# A helical minibinder against an Acidobacteriota RNA methyltransferase

The starting design is a 63-residue minibinder whose three helices rest against a largely helical surface of an RNA methyltransferase from an Acidobacteriota bacterium.

Starting design: GEEERQFLIAYSRIQLEGVPERDVEVRRVIERLISVFERREATLERVREILAELREAEERAAQ

Target: MREPAVHLVLRHDFVLGREEKPIHASVTQIDLHDFSRLTRTYGLAGFHCITAMQSQHQITAEILDYWQQGFGQNYNPDRSEALTKLFLHRSFEACLEQISEREGQKPVLIGTSARAFPEKNLDYQQFSSTILPLCRPVVIQFGTSWGLSAEQCGQCDWILSPIEGHDGYNHLSVRCAAAIIIDRLFGASNG

Backbone model:
């Protein structure tokens, strides 16, 4: 059975702010580091940042080309390898188009949230028993700040069950949540 | 925009962290690239100049 291509998407566009209104969030260096290494560690197909950039700049294209054509291979091949799986997109629609073209099929869209979505709920056992056997590409989405908006979650096929906190506390940073979720989905079983 | 600028700074800082401290020339060129974005002084011509300098610095460091 072939393992499907799994892509992580960090949504910086139109995510919830402190007042639960959509905002444009900035990417941070630590987000790029942690998600890129997480992607490489678990053998995932790519890590994609979505930022709601309104401009198309030749400058951006040229810098990205430089960084992504193997810079650092002679210095730190492991770091360089992880960064080759990092992509930047101007919109989620552009991201999905690229993933669909690369993988040859439309992906299953899975969201994550601190809130439960009973009608779209996907638990970890269902992921393994129902989603992986489809052999379709998989997109797992994360939102910065206060998480994915209700509209973004509505665009997903499934929402993973929230991480259960002690006494209902569920306020992990996106990087911590991603690490826990990805290990639950793809980590080695070792009692 | 501002989001794009911040992404380019963040990505370039990651690349800088990967360069050994002994490769002073490579590090200084990357720091200059970051600085023009931090100061909002980036132009296509200046960025192309800096990237050309970076390529040359990398070639010398690889000798």
């Amino acid at each position: 059975m072939r393992e499907p291509a799994v892509h992580l998407v960090l949504r910086h566009d139109f995510v919830l702010g402190r007042e639960e209104k959509p905002i444009h969030a900035s990417v941070t260096q630590i987000d790029l580091h942690d998600f890129s290494r997480l992607t490489r560690t678990y053998g995932l197909a790519g890590f994609h940042c979505i930022t709601a950039m309104q401009s198309q700049h030749q400058i951006t294209a040229e810098i990205l080309d430089y960084w992504q054509q193997g810079f650092g291979q002679n210095y730190n091949p492991d770091r360089s390898e992880a960064l080759t799986k990092l992509f930047l997109h101007r919109s989620f629609e552009a991201c999905l188009e690229q993933i669909s073209e690369r993988e040859g099929q439309k992906p299953v869209l899975i969201g994550t949230s601190a809130r439960a979505f009973p009608e779209k709920n996907l638990d970890y056992q269902q992921f393994s028993s129902t989603i992986l056997p489809l052999c379709r590409p998989v997109v797992i989405q994360f939102g910065t700040s206060w998480g994915l908006s209700a509209e973004q979650c509505g665009q997903c096929d499934w929402i993973l069950s929230p991480i259960e906190g002690h006494d209902g506390y569920n306020h992990l940073s996106v990087r911590c949540a991603a690490a826990i979720i990805i290990d639950r989905l793809f980590g080695a079983s070792n009692g | 925009g501002e989001e794009e600028r911040q992404f380019l700074i963040a990505y370039s800082r990651i690349q800088l962290e990967g360069v050994p401290e002994r490769d002073v020339e490579v590090r200084r060129v990357i720091e200059r690239l970051i600085s023009v974005f931090e100061r909002r002084e980036a132009t296509l011509e200046r960025v192309r100049e800096i990237l050309a300098e970076l390529r040359e610095a990398e070639e010398r460091a690889a000798q």

Binder helix 1 lays Phe7, Leu8, Tyr11 and Ile14 across a hydrophobic patch that includes target Leu32, Ile63, Leu64 and Trp67. Helices 2 and 3 cover target Ile59, Ile63, Tyr66, Trp67 and Phe71, and the loop after helix 1 reaches target Tyr75.

All structures and effects described here come from computational predictions of the interface, not from measurements. Each mutant is compared with the template, the best design up to that point.

## 1. L51W

Binder Leu51, in helix 3, rests on target Glu62, Ile63 and Tyr66. Carrying L51W, the binder is predicted to bind far worse than the template. No reliable bound arrangement emerges, possibly because the indole is too large for this site.

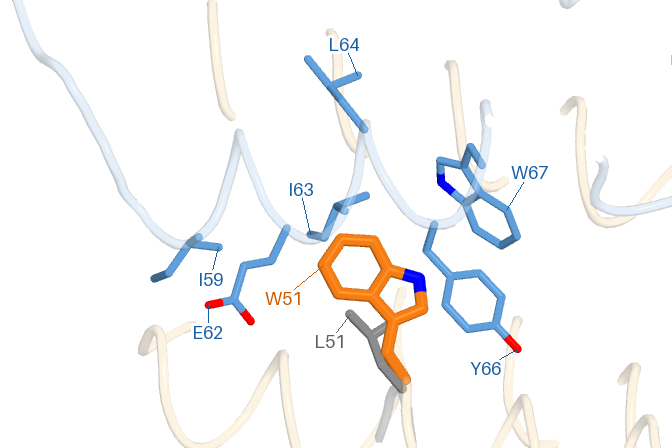
L51W overlaid on the template's pose near target Glu62, Ile63 and Tyr66, with the old side chain gray, the new one orange and target residues blue. Only one of the repeated predictions is pictured each time, with dashes for its possible hydrogen bonds; the description keeps to bonds found in a majority of the models.

## 2. I30F

Binder Ile30, in helix 2, touches target Trp67 and Phe71. With I30F, affinity is expected to decrease. Phe30 keeps only Trp67, and hydrogen bonds from helix 1 to target Trp67 and Arg79 disappear. The larger ring may displace that helix, outweighing new contacts with target Tyr75.

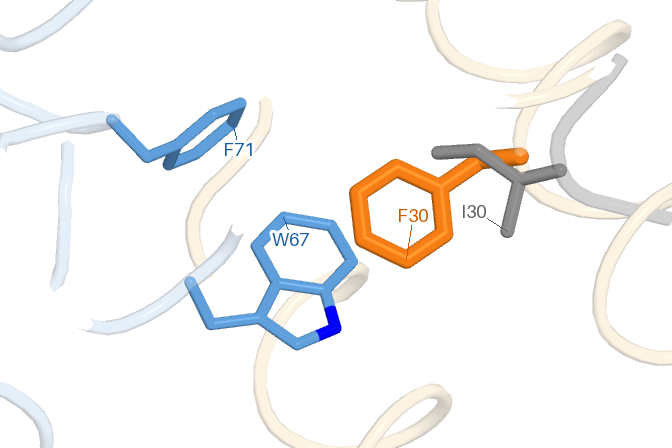
I30F beside target Trp67 and Phe71.

## 3. E4M

Binder Glu4, in helix 1, lies against target Met53 and hydrogen-bonds to His57 and Thr60. After E4M, the binder is predicted to bind more loosely. Methionine still touches Met53 and Thr60 but lacks the carboxylate's hydrogen bonds, which probably explains the loss.

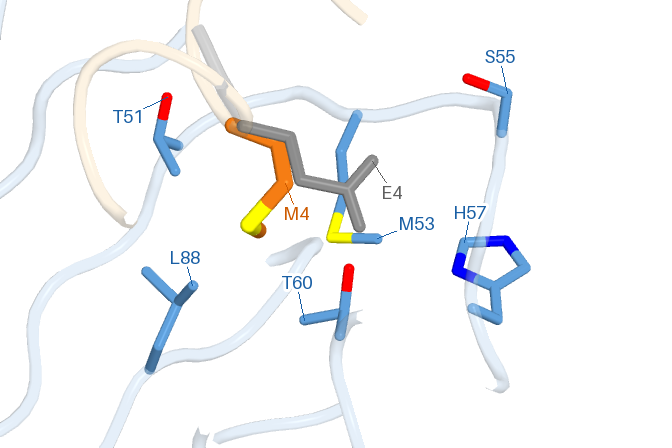
E4M among target Met53, His57 and Thr60.

## 4. I30L

Binder Ile30, against target Trp67 and Phe71, is exchanged for its isomer. I30L has essentially no predicted effect on binding, and the template keeps isoleucine. Like phenylalanine, leucine loses Phe71 and the hydrogen bond from binder Ser12 to Trp67. Those losses alone therefore seem tolerable, pointing to bulk as phenylalanine's problem.

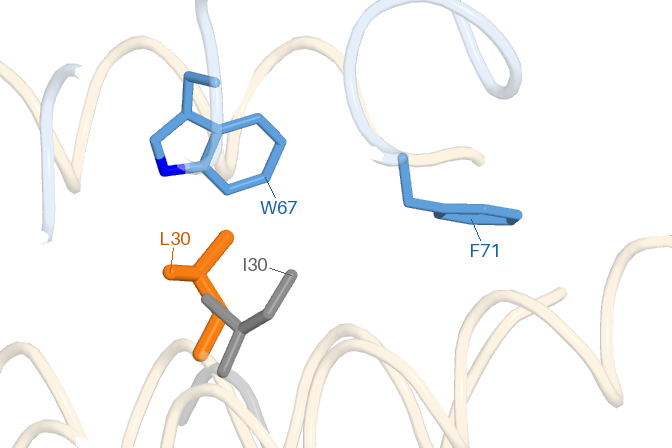
I30L beside target Trp67 and Phe71.

## 5. L51A

This replacement trims binder Leu51, which spans target Glu62, Ile63 and Tyr66. Carrying L51A, the binder is expected to bind worse than the template. Alanine only grazes Tyr66 and probably leaves hydrophobic space unfilled.

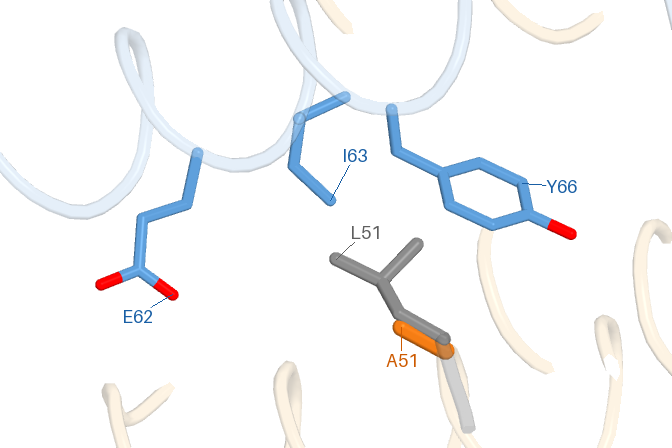
L51A with target Glu62, Ile63 and Tyr66.

## 6. L51E

Here an acid replaces binder Leu51 next to target Glu62, Ile63 and Tyr66. With L51E, computed affinity falls sharply. The prediction settles on no dependable pose. Burying a carboxylate beside Ile63, close to the like-charged Glu62, is a plausible cause.

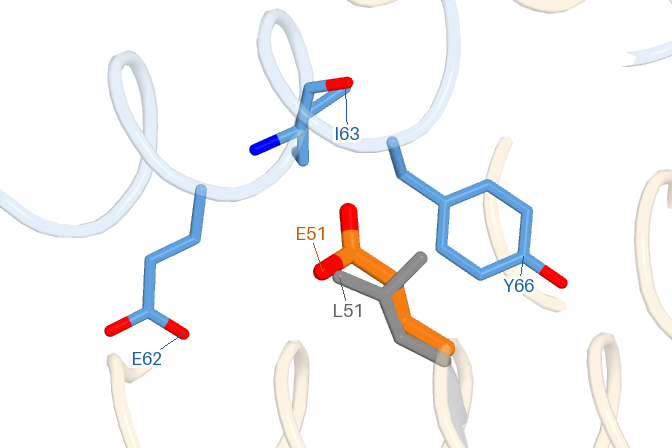
L51E overlaid on the template's pose near target Glu62, Ile63 and Tyr66.

## 7. F37L

Binder Phe37, in helix 2, covers target Ile59 and Ile63. After F37L, the binder is predicted to bind tighter, and this mutant becomes the template. Leu37 touches only Ile63, but binder Glu3 now reaches target Thr51, binder Leu8 meets target Leu64, and binder Gln15 hydrogen-bonds to the backbone of target Trp67. A smaller hydrophobic side chain may let helix 1 settle closer.

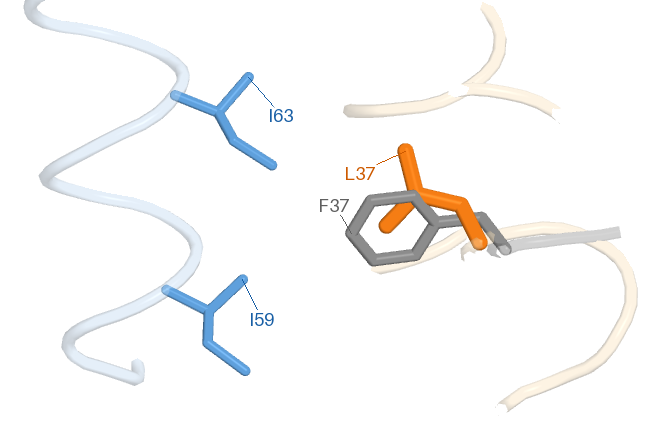
F37L beside target Ile59 and Ile63.

## 8. E17K

Binder Glu17, late in helix 1, hydrogen-bonds to target Gln29 and forms a salt bridge with target Arg79. E17K weakens predicted binding. Lysine makes neither interaction and merely brushes target His33. Its positive charge is probably unwelcome near Arg79.

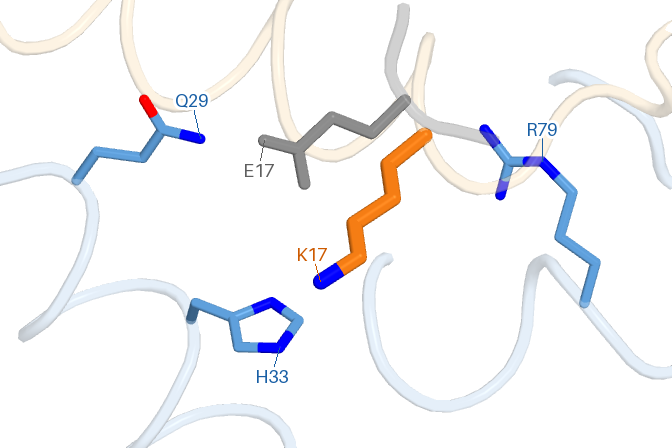
E17K with target Gln29, His33 and Arg79.

## 9. V19I

Binder Val19, in the loop after helix 1, contacts target Phe71 and Tyr75. Carrying V19I, the binder is predicted to bind like the template, so valine stays. Isoleucine meets the same rings. Neither its extra carbon nor a new hydrogen bond from binder Asp23 to Tyr75 appears to add much.

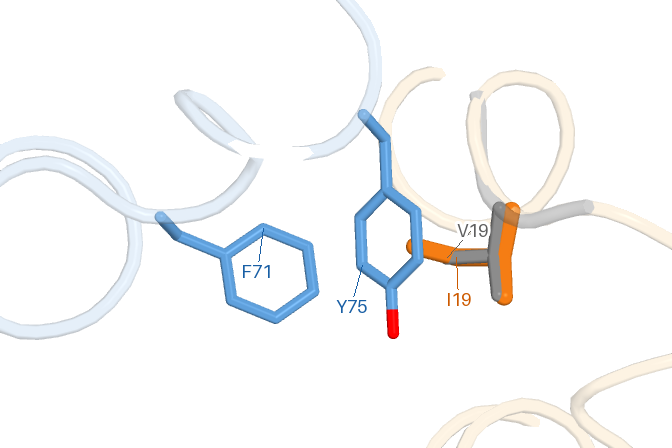
V19I beside target Phe71 and Tyr75.

## 10. L54A

Binder Leu54, in helix 3, sits against target Tyr66 and Trp67. With L54A, affinity is expected to decrease. Alanine reaches only Tyr66, and binder Phe7 loses target Leu32 and Cys49. Leucine's length seems to help cover both rings and hold the binder in position.

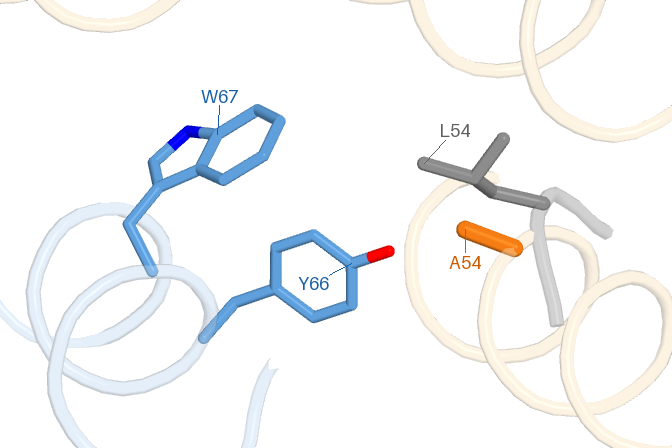
L54A beside target Tyr66 and Trp67.

## 11. L44F

Binder Leu44, early in helix 3, touches target Gln58, Ile59 and Glu62. After L44F, the binder is predicted to hold the target more loosely. Phenylalanine keeps the polar neighbors but loses Ile59, while binder Phe7 loses target Leu64 and Leu86. The rigid ring may fit poorly enough to shift the bundle.

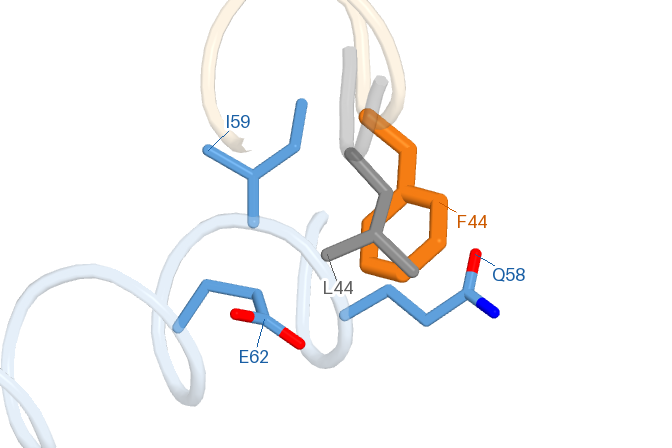
L44F with target Gln58, Ile59 and Glu62.

## 12. G18E

Binder Gly18 ends helix 1 in only faint contact with target Tyr75 and Arg79. G18E is predicted to weaken binding. Glutamate gains a salt bridge to Arg79, so its own contacts do not explain the result. The turn out of the helix may depend on glycine's backbone freedom.

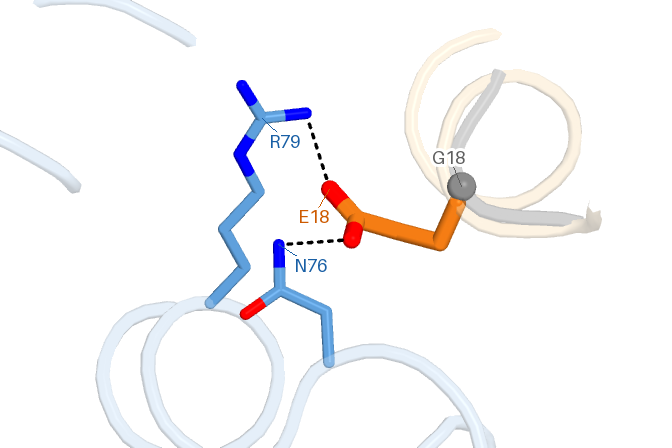
G18E near target Asn76 and Arg79.

## 13. L37K

Binder Leu37 rests on target Ile63. Carrying L37K, the binder is expected to bind far worse than the template. Lysine leaves Ile63 and hardly reaches target Ile59, and helix 1 loses contacts too. This nonpolar patch probably offers nothing to repay stripping water from a charge.

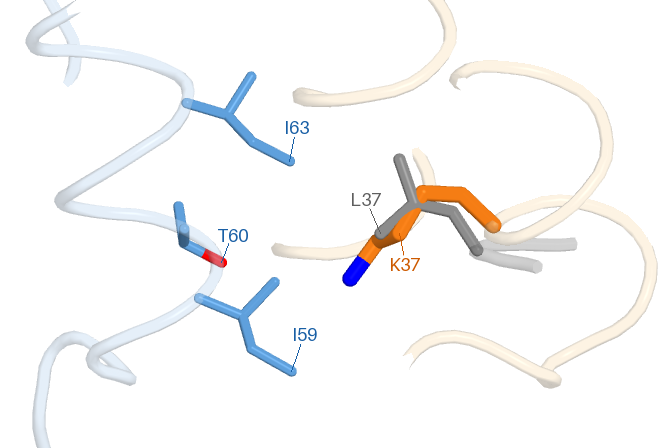
L37K with target Ile59, Thr60 and Ile63.

## 14. L51I

Binder Leu51, on target Glu62, Ile63 and Tyr66, changes shape while keeping its size. With L51I, modelled affinity drops. Isoleucine misses Ile63, and the backbone hydrogen bond from binder Arg55 to Tyr66 is lost. Together with the earlier replacements here, this suggests that the site selects for leucine's branching as well as its size and hydrophobicity.

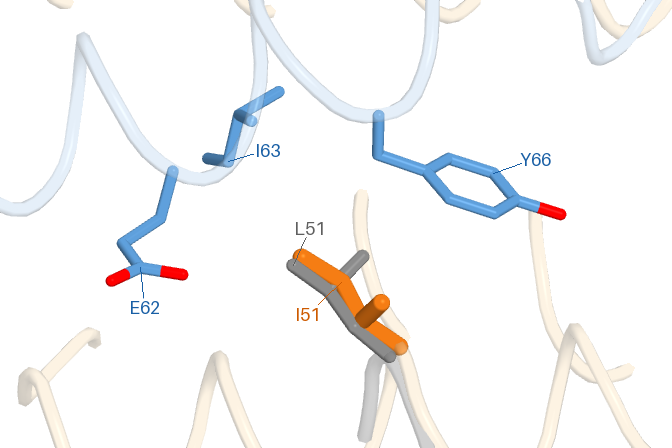
L51I with target Glu62, Ile63 and Tyr66.

## 15. R13A

Binder Arg13, in helix 1, leans on target Gln29. After R13A, the binder is predicted to bind much tighter, and this mutant becomes the template. Alanine has no persistent target contact. Binder Asp23 gains a hydrogen bond to target Tyr75, but that bond also appears in mutants that bring no improvement, so the contacts leave the gain unexplained. Removing a long, positive side chain may relieve crowding or repulsion.

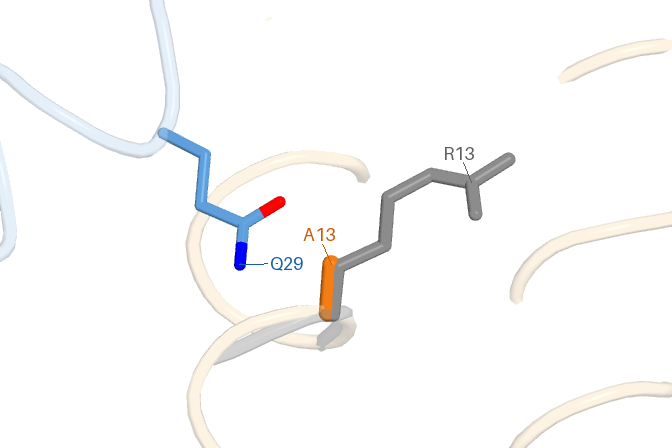
R13A near target Gln29.

## 16. E3L

Binder Glu3, at the start of helix 1, contacts target Val27 and Thr51. E3L greatly weakens predicted binding. Leucine finds no lasting partner, and neighboring binder Glu4 loses target Met53 and its hydrogen bonds to target His57. Glu3 may help seat this whole end of the helix.

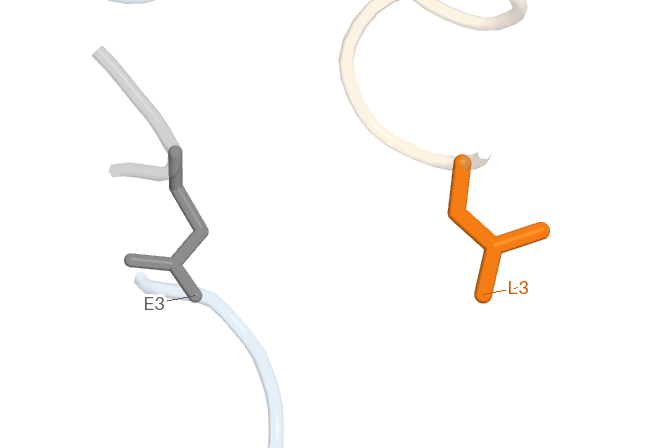
E3L with the template overlaid on the mutant's pose and no target residues drawn.

## 17. S12E

Binder Ser12, midway along helix 1, touches and hydrogen-bonds to target Trp67. Carrying S12E, the binder is predicted to bind far worse than the template. No trustworthy pose is found. Because I30L loses the same hydrogen bond at no apparent cost, glutamate's size and charge are the likelier causes.

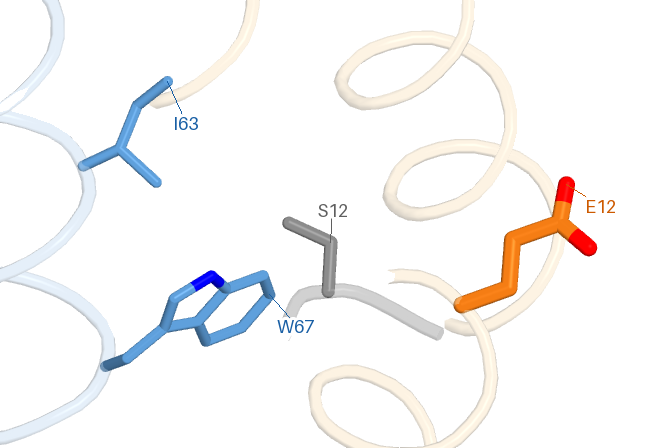
S12E overlaid on the template's pose near target Ile63 and Trp67.

## The final design

The best design is F37L+R13A, which has a confidently modelled interface and is predicted to bind far better than the starting design.

Final design: GEEERQFLIAYSAIQLEGVPERDVEVRRVIERLISVLERREATLERVREILAELREAEERAAQ

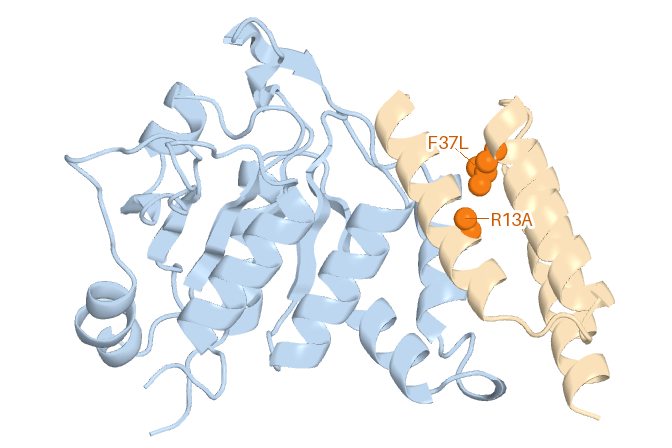
The final complex, with the target pale blue, the binder pale orange and the F37L+R13A side chains as orange spheres.

## What this target wants from a binder

The predictions favor closely fitted aliphatic side chains over target Ile59, Ile63, Tyr66 and Trp67. Leucine is the best residue tried at binder positions 37, 44, 51 and 54, while position 30 accepts isoleucine or leucine. Aromatic rings fare worse at 30, 37, 44 and 51, as does alanine at 51 and 54, and the charges tried at 37 and 51 are especially costly. Binder Phe7, Leu8 and Tyr11 cover the adjoining hydrophobic patch, though no mutant tests them.

Around this core, the predictions favor specific polar residues: binder Glu3 by target Thr51, and binder Glu4 bonded to target His57 and Thr60. Glutamate is also preferred to lysine at binder position 17, although its salt bridge is not among the final design's contacts.

Elsewhere on binder helix 1, the predictions favor small residues: serine at 12, alanine at 13 and glycine at 18. Long, charged side chains are best avoided at these positions, even when they add a contact with the target.